# Design review: a minibinder for a Cyanophyceae SRPBCC family protein

Target sequence: MLGTFQSSHLRIEVPATADQLREYLTQPAQLRQWLWPLQIQTTGDRLQVGDTFSSEFLWLKLEHRVELLTAERLVLVLRQAIEGWQEWSWGEGWVQSCIEGVTPLPLELGQTFLLWRLKSVLSETVAS

Starting binder sequence: ELRIVYEAMRAIFEGPYRDFRRKVAEAGEGANPKENREEQEMFEQMFAQLREWEEQVDAEEAAQ

Predicted structure:
């Protein structure tokens, strides 16, 4: 599966604290709540530098390796369905995803959908 | 093939959009007009991006 180089950077406002965003971006149980259409294969209850995990859609597999993790940033190296990298950054009330790589898939569209999913799940949590 | 991926992505967006429209109808169109307009615009942009990608899929199939 070949593709073209794509680059997409998207920052959105979300009704969440920085701590909530950290939980939803770095804990597999929380990731599964908003990445739902994707099947996630991981071990442990919290991501750590050097961990690998995969997400799957149909026959497509996207392998992630945690390259950097701080209180406010997560950098992932991507392999297979996308060959590249992704950086998440966040703070009080906002989250940003920057993704670049070679893929035949519509990278910007996927990013937009997943960020919408995240915002939707966080909005429901705050409202309750 | 990419055509199958396209069809699956389209189906994945249609469910949430239908749910969004249902929630708007239940609350009333005027209940949250700004939030409803923003979310509607986001879905419309996503479907527009999906249509643009379909054109690329079509072009790649024609080139084979």
């Amino acid at each position: 599966m070949l593709g073209t180089f794509q680059s997409s950077h998207l920052r959105i406002e979300v009704p969440a604290t920085a701590d909530q965003l950290r939980e939803y971006l770095t804990q597999p149980a929380q990731l599964r709540q908003w990445l739902w259409p994707l099947q996630i294969q991981t071990t442990g209850d919290r991501l750590q530098v050097g961990d690998t995990f995969s997400s799957e859609f149909l026959w497509l597999k996207l392998e992630h390796r945690v390259e950097l993790l701080t209180a406010e940033r997560l950098v992932l190296v991507l392999r297979q369905a996308i060959e590249g990298w992704q950086e998440w950054s966040w703070g009080e009330g906002w989250v940003q995803s920057c993704i670049e790589g070679v893929t035949p898939l519509p990278l910007e569209l996927g990013q937009t959908f997943l960020l919408w999913r995240l915002k939707s799940v966080l909005s429901e949590t705050v409202a309750s | 093939e990419l055509r199958i991926v396209y069809e699956a992505m389209r189906a994945i967006f249609e469910g949430p959009y239908r749910d969004f429209r249902r929630k708007v109808a239940e609350a009333g169109e005027g209940a949250n007009p700004k939030e409803n307009r923003e979310e509607q615009e986001m879905f419309e942009q996503m479907f527009a991006q999906l249509r643009e990608w379909e054109e690329q899929v079509d072009a790649e199939e024609a080139a084979q």

All structures and binding effects here are computed predictions that only experiments could confirm.

## Round 1: E39V/Q49F

On the binder's second helix, E39 rests against target W116 and hydrogen-bonds to it, while Q49 lies against target E108 and L109 and bonds to the latter's backbone. With both replaced, predicted binding is essentially unchanged, and the starting design remains the baseline. V39 only grazes target W116 and K119, while F49 keeps the glutamine's packing partners. Both hydrogen bonds disappear, perhaps offset by new contacts such as a salt bridge from binder K34 to target E13.

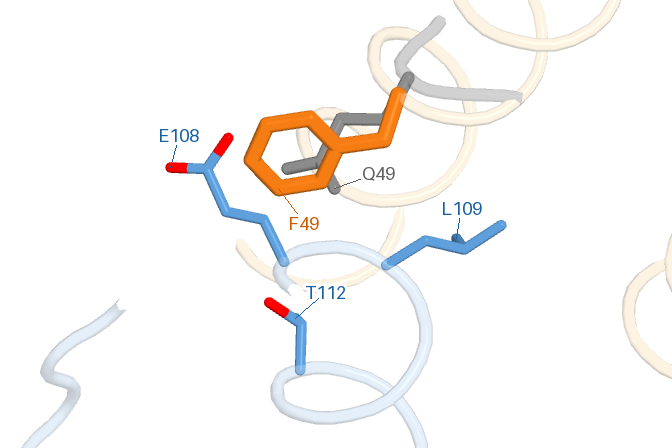
Q49F with target E108, L109 and T112, showing the old side chain in gray, the new one in orange and target residues in blue. Dashes in these pictures mark polar contacts in a single prediction; the text counts only contacts that most of the models share.

## Round 2: F13V

F13, on the binder's first helix, presses against target L109 and F113. Valine is predicted to strengthen binding greatly, and this variant becomes the baseline. V13 only brushes target F113, but binder M42 gains contact with target I12 and L115. The bulky ring may have kept the second helix from settling against the target.

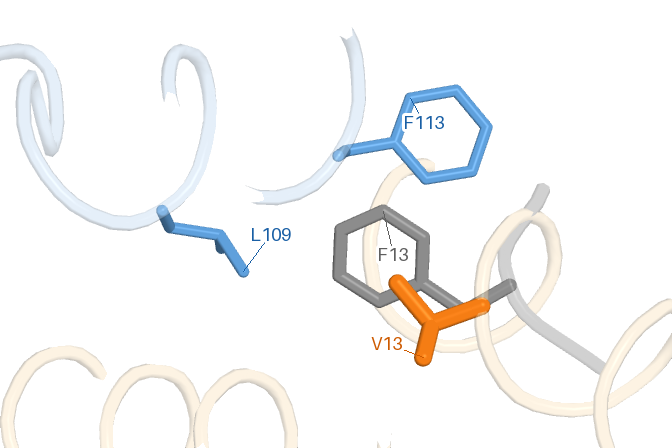
F13V beside target L109 and F113.

## Round 3: M46L

Binder M46, in the second helix, spans target helix residues L109, T112, F113 and W116. Leucine underperforms the baseline in silico by a wide margin. It retains only T112 and F113, suggesting that a shorter, branched side chain cannot cover this patch despite similar hydrophobicity.

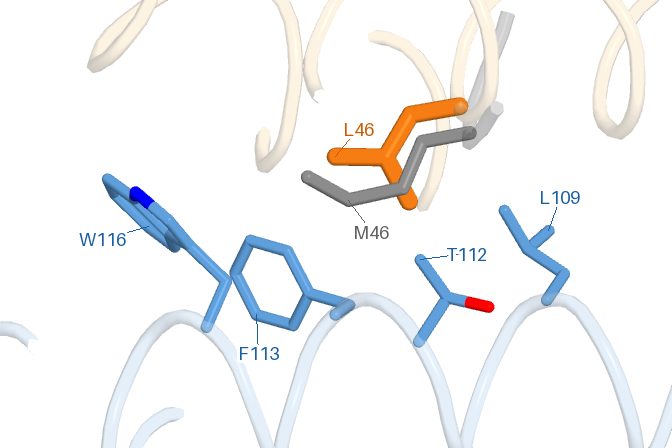
M46L among target L109, T112, F113 and W116.

## Round 4: E60W

E60, near the end of the binder's second helix, has no lasting target contact. Tryptophan is predicted to be harmless but brings no advantage, so the baseline stands. The ring reaches target M1, a contact at the chain's end that appears to be worth little.

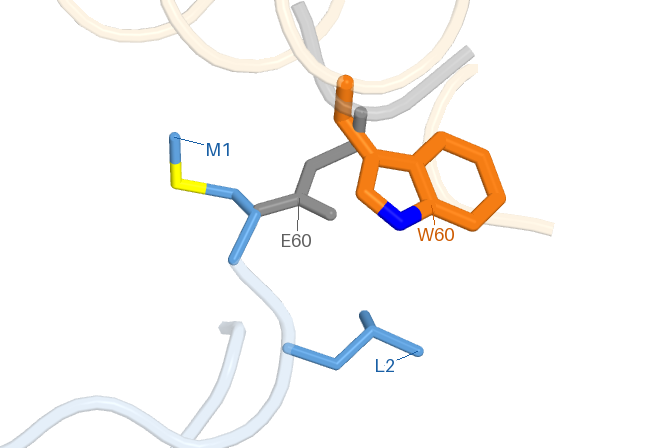
E60W near target M1 and L2.

## Round 5: M46W

This replacement puts a large aromatic ring where binder M46 meets target L109, T112, F113 and W116. Predicted binding is sharply reduced. The variant cannot be placed reliably on the target, so its contacts are unknown. The rigid ring may not fit a space that flexible methionine can follow.

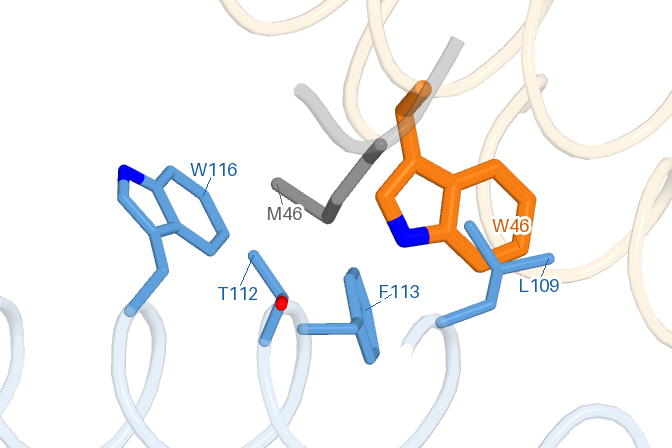
M46W with target L109, T112, F113 and W116.

## Round 6: Q49I

In the baseline, binder Q49 touches target E108 and L109 and hydrogen-bonds to T112. Isoleucine performs about equally in silico and is not kept. It preserves the packing without the hydrogen bond, while binder Q45 gains a bond to target E108. The original bond seems dispensable or easily compensated.

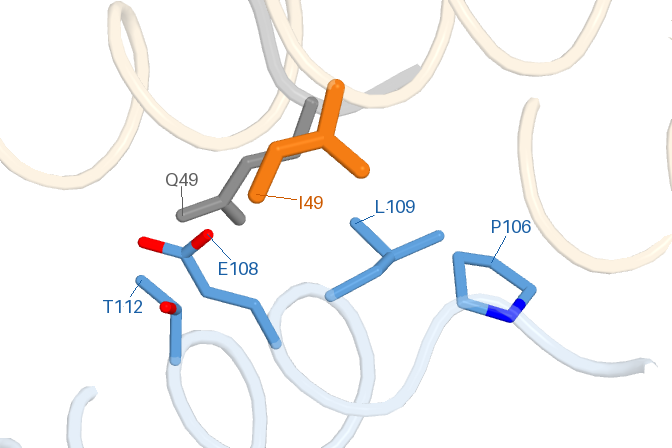
Q49I beside target P106, E108, L109 and T112.

## Round 7: E38D

E38, on the binder's second helix, forms a salt bridge with target K119 but sits near the like charge of target E13. Aspartate leaves predicted binding about the same and is not adopted. The shorter acid hardly reaches K119, though a new salt bridge between binder K34 and target E13 may compensate.

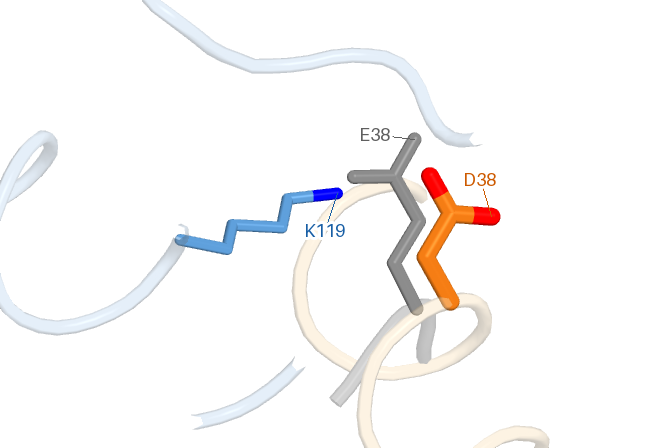
E38D near target K119.

## Round 8: E60K

Lysine reverses the charge of binder E60, which has no consistent target partner. The variant is level with the baseline by the score and is set aside. K60 only skims target L2 and P104, so its charge probably matters little.

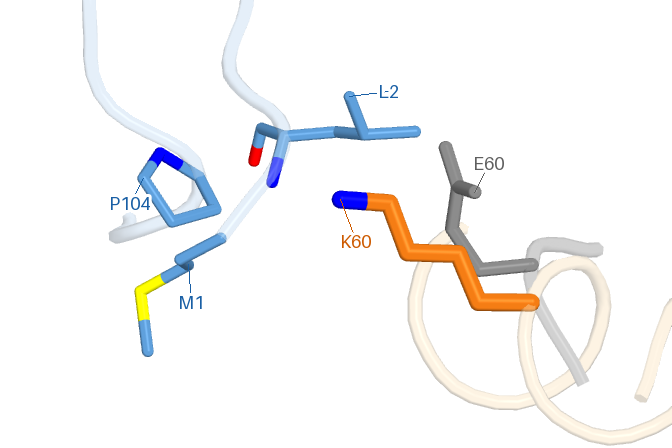
E60K near target M1, L2 and P104.

## Round 9: Q45Y

Binder Q45, in the second helix, makes only glancing contact with target T112. Tyrosine is predicted to weaken binding. It lies against target E108 and T112 and hydrogen-bonds to E108, while binder Q49 loses its bond to T112. The ring may disturb its neighbors, although the contacts do not clearly explain the decline.

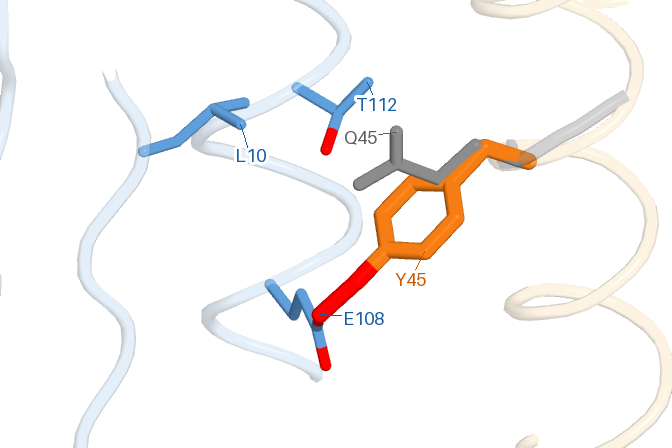
Q45Y with target L10, E108 and T112.

## Round 10: L2M/M42Q

Binder L2, early in the first helix, touches target M1, while binder M42 nestles against target I12, L115 and W116. The pair is inferior to the baseline by the score. M2 shifts to target P104 and L105, and Q42 retains only W116. A polar amide on a hydrophobic patch is a plausible cause, but neither replacement is tested alone.

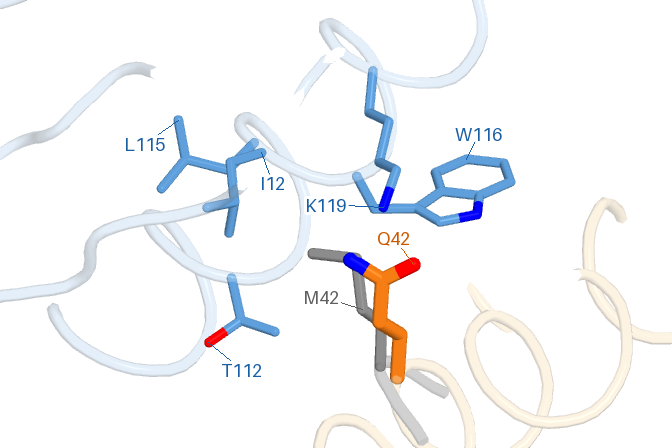
M42Q among target I12, T112, L115, W116 and K119.

## Round 11: M46V

Valine shortens binder M46, the side chain lying across target L109, T112, F113 and W116. It is predicted to be very harmful. V46 reaches only T112, and binder E38 and M42 lose their respective contacts with target K119 and I12. As with leucine, insufficient reach is the likely problem.

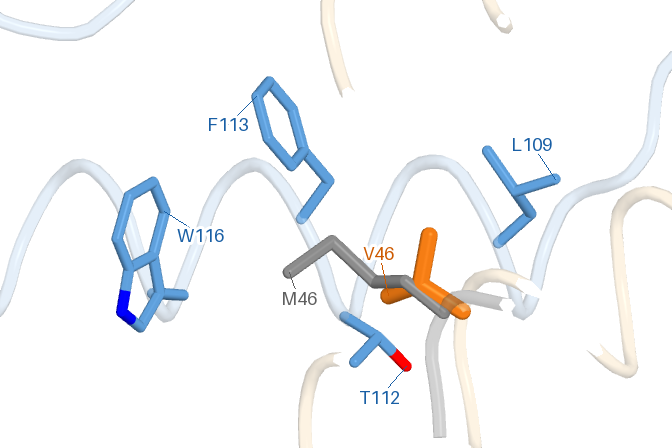
M46V among target L109, T112, F113 and W116.

## Round 12: E38Q

Glutamine removes the charge from binder E38, which pairs with target K119 close to target E13. Predicted binding is effectively unchanged, and the baseline keeps glutamate. Q38 hydrogen-bonds to K119, so losing the salt bridge may be balanced by that bond and by relief from repulsion.

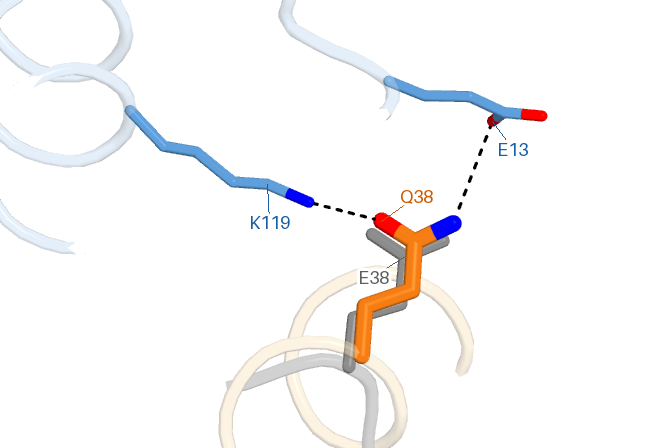
E38Q with target E13 and K119.

## Round 13: E60D

Binder E60, which forms no persistent target contact, becomes the shorter aspartate. The variant matches the baseline in silico and is not carried forward. D60 also has no regular partner, consistent with a position outside the main interface.

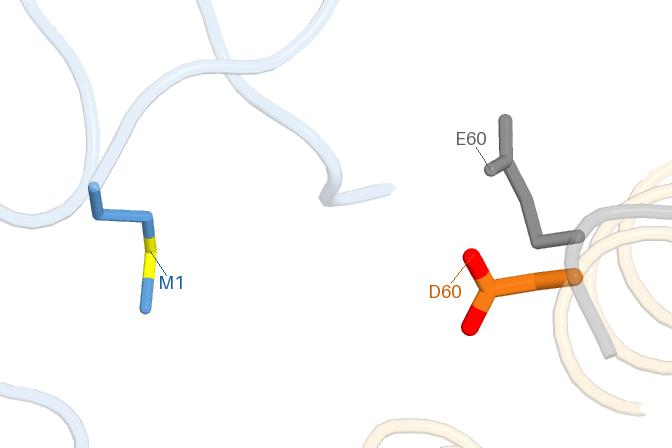
E60D with target M1.

## Round 14: E1R/M46L

Binder E1 lightly touches target loop residue W59, while binder M46 covers target L109, T112, F113 and W116. This combination is far inferior by the score. R1 grazes target M1 and W59, and L46 again loses L109 and W116. Since M46L alone causes a large predicted loss, it probably accounts for this one.

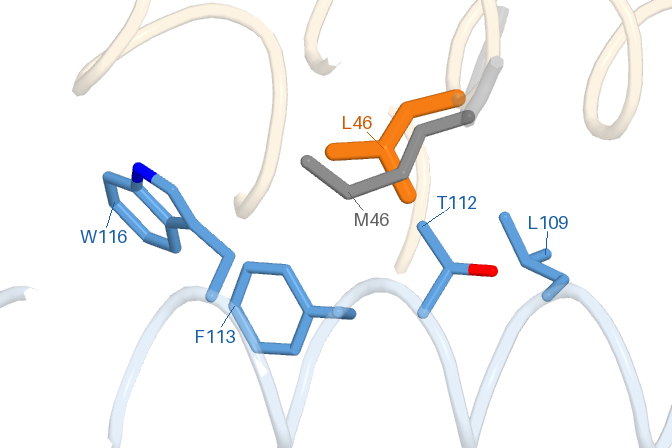
M46L beside target L109, T112, F113 and W116.

## Round 15: F43L

F43, on the binder's second helix, sets its ring against target W116. Leucine is predicted to weaken binding severely. It still touches W116, but binder E39 no longer packs there, and binder M9 loses target F57. The broad aromatic face may support the arrangement around W116 in a way leucine cannot.

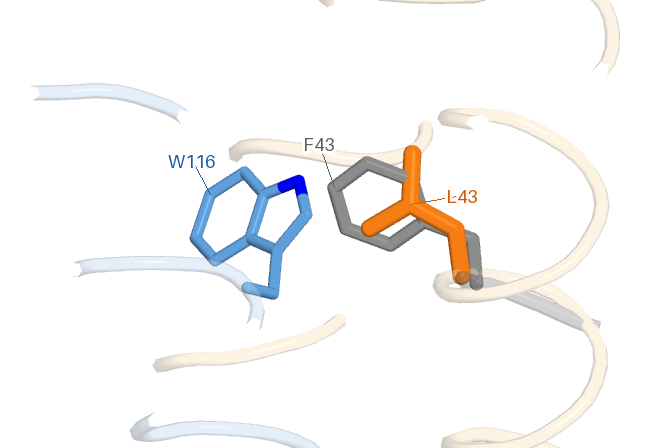
F43L beside target W116.

## Round 16: E60F

Phenylalanine replaces binder E60, which does not steadily engage the target. Predicted binding is about the same, so the baseline holds. F60 lies against target M1 and L2, but as with tryptophan, covering the target's terminus seems to add little.

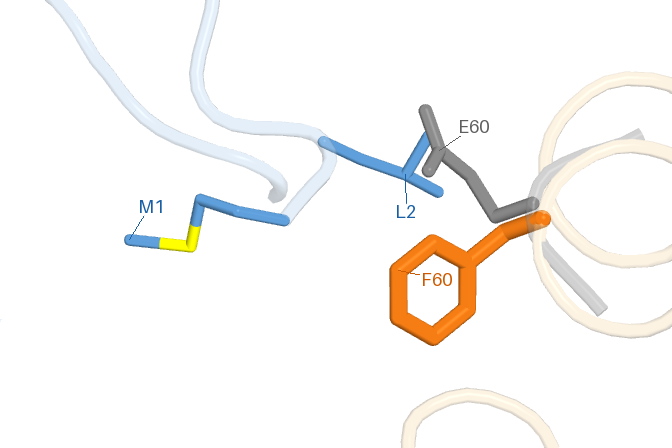
E60F near target M1 and L2.

## Round 17: W53F

Binder W53, in the second helix, contacts target P106 and L109, where a loop leads into a helix. Phenylalanine outperforms the baseline in silico and is carried forward with F13V. F53 keeps only P106, but binder M9 now reaches that proline too, and binder Q56 hydrogen-bonds to the backbone of target P104. The smaller ring may let these neighbors approach the loop.

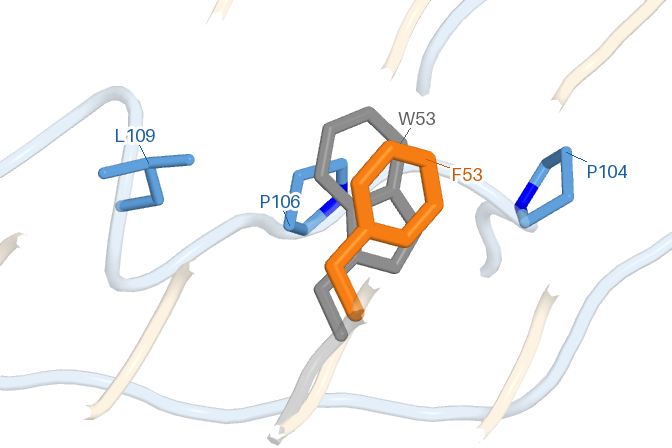
W53F with target P104, P106 and L109.

## Round 18: E1S/P16S

Binder E1 brushes target W59, and P16, within the binder's first helix, leans on target W116. With serine at both positions, predicted binding is improved, and the pair joins the baseline. Both contacts persist, and binder K23 gains a salt bridge to target E124. Removing proline may allow a more regular helix that positions K23, but the two replacements' effects cannot be separated.

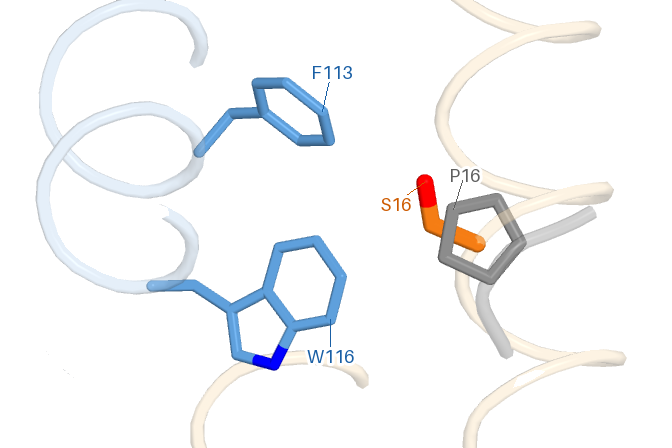
P16S near target F113 and W116.

## E1S/F13V/P16S/W53F and what the predictions favor

The best design overall carries E1S/F13V/P16S/W53F and is far superior to the start by the score, with a confidently modelled interface.

Final binder sequence: SLRIVYEAMRAIVEGSYRDFRRKVAEAGEGANPKENREEQEMFEQMFAQLREFEEQVDAEEAAQ

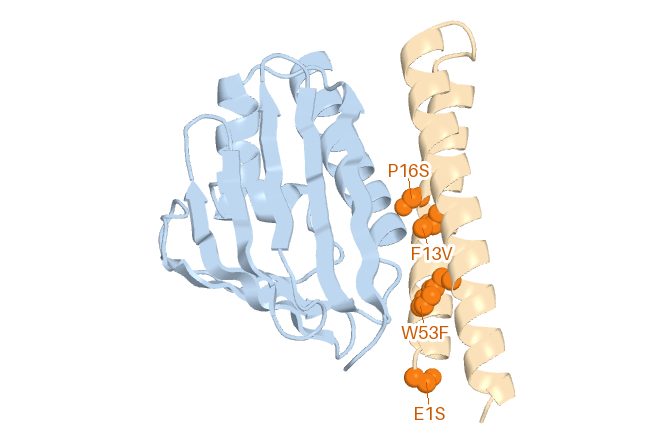
The final complex, with the target in pale blue, the binder in pale orange and side chains that differ from the start as orange spheres.

The predictions favor a closely fitted hydrophobic face against the target helix bearing L109, T112, F113 and W116. Binder position 46 appears to need methionine's unbranched reach, since leucine, valine and tryptophan all fare much worse. Position 43 favors phenylalanine over leucine against target W116, and position 42 probably needs to stay hydrophobic. Binder I4, V5, M9 and I12 together extend this face over target F57, W59 and L60, though none is varied here.

Extra bulk is best avoided at binder positions 13 and 53, where valine and phenylalanine respectively outperform larger residues in silico. Serines at binder positions 1 and 16 are favored as a pair, while tyrosine at 45 is disfavored despite its added contacts. Binder positions 38, 39, 49 and 60 tolerate the replacements tried without predicted benefit, suggesting that the fit of the hydrophobic center matters more than added contacts or altered charges at its rim.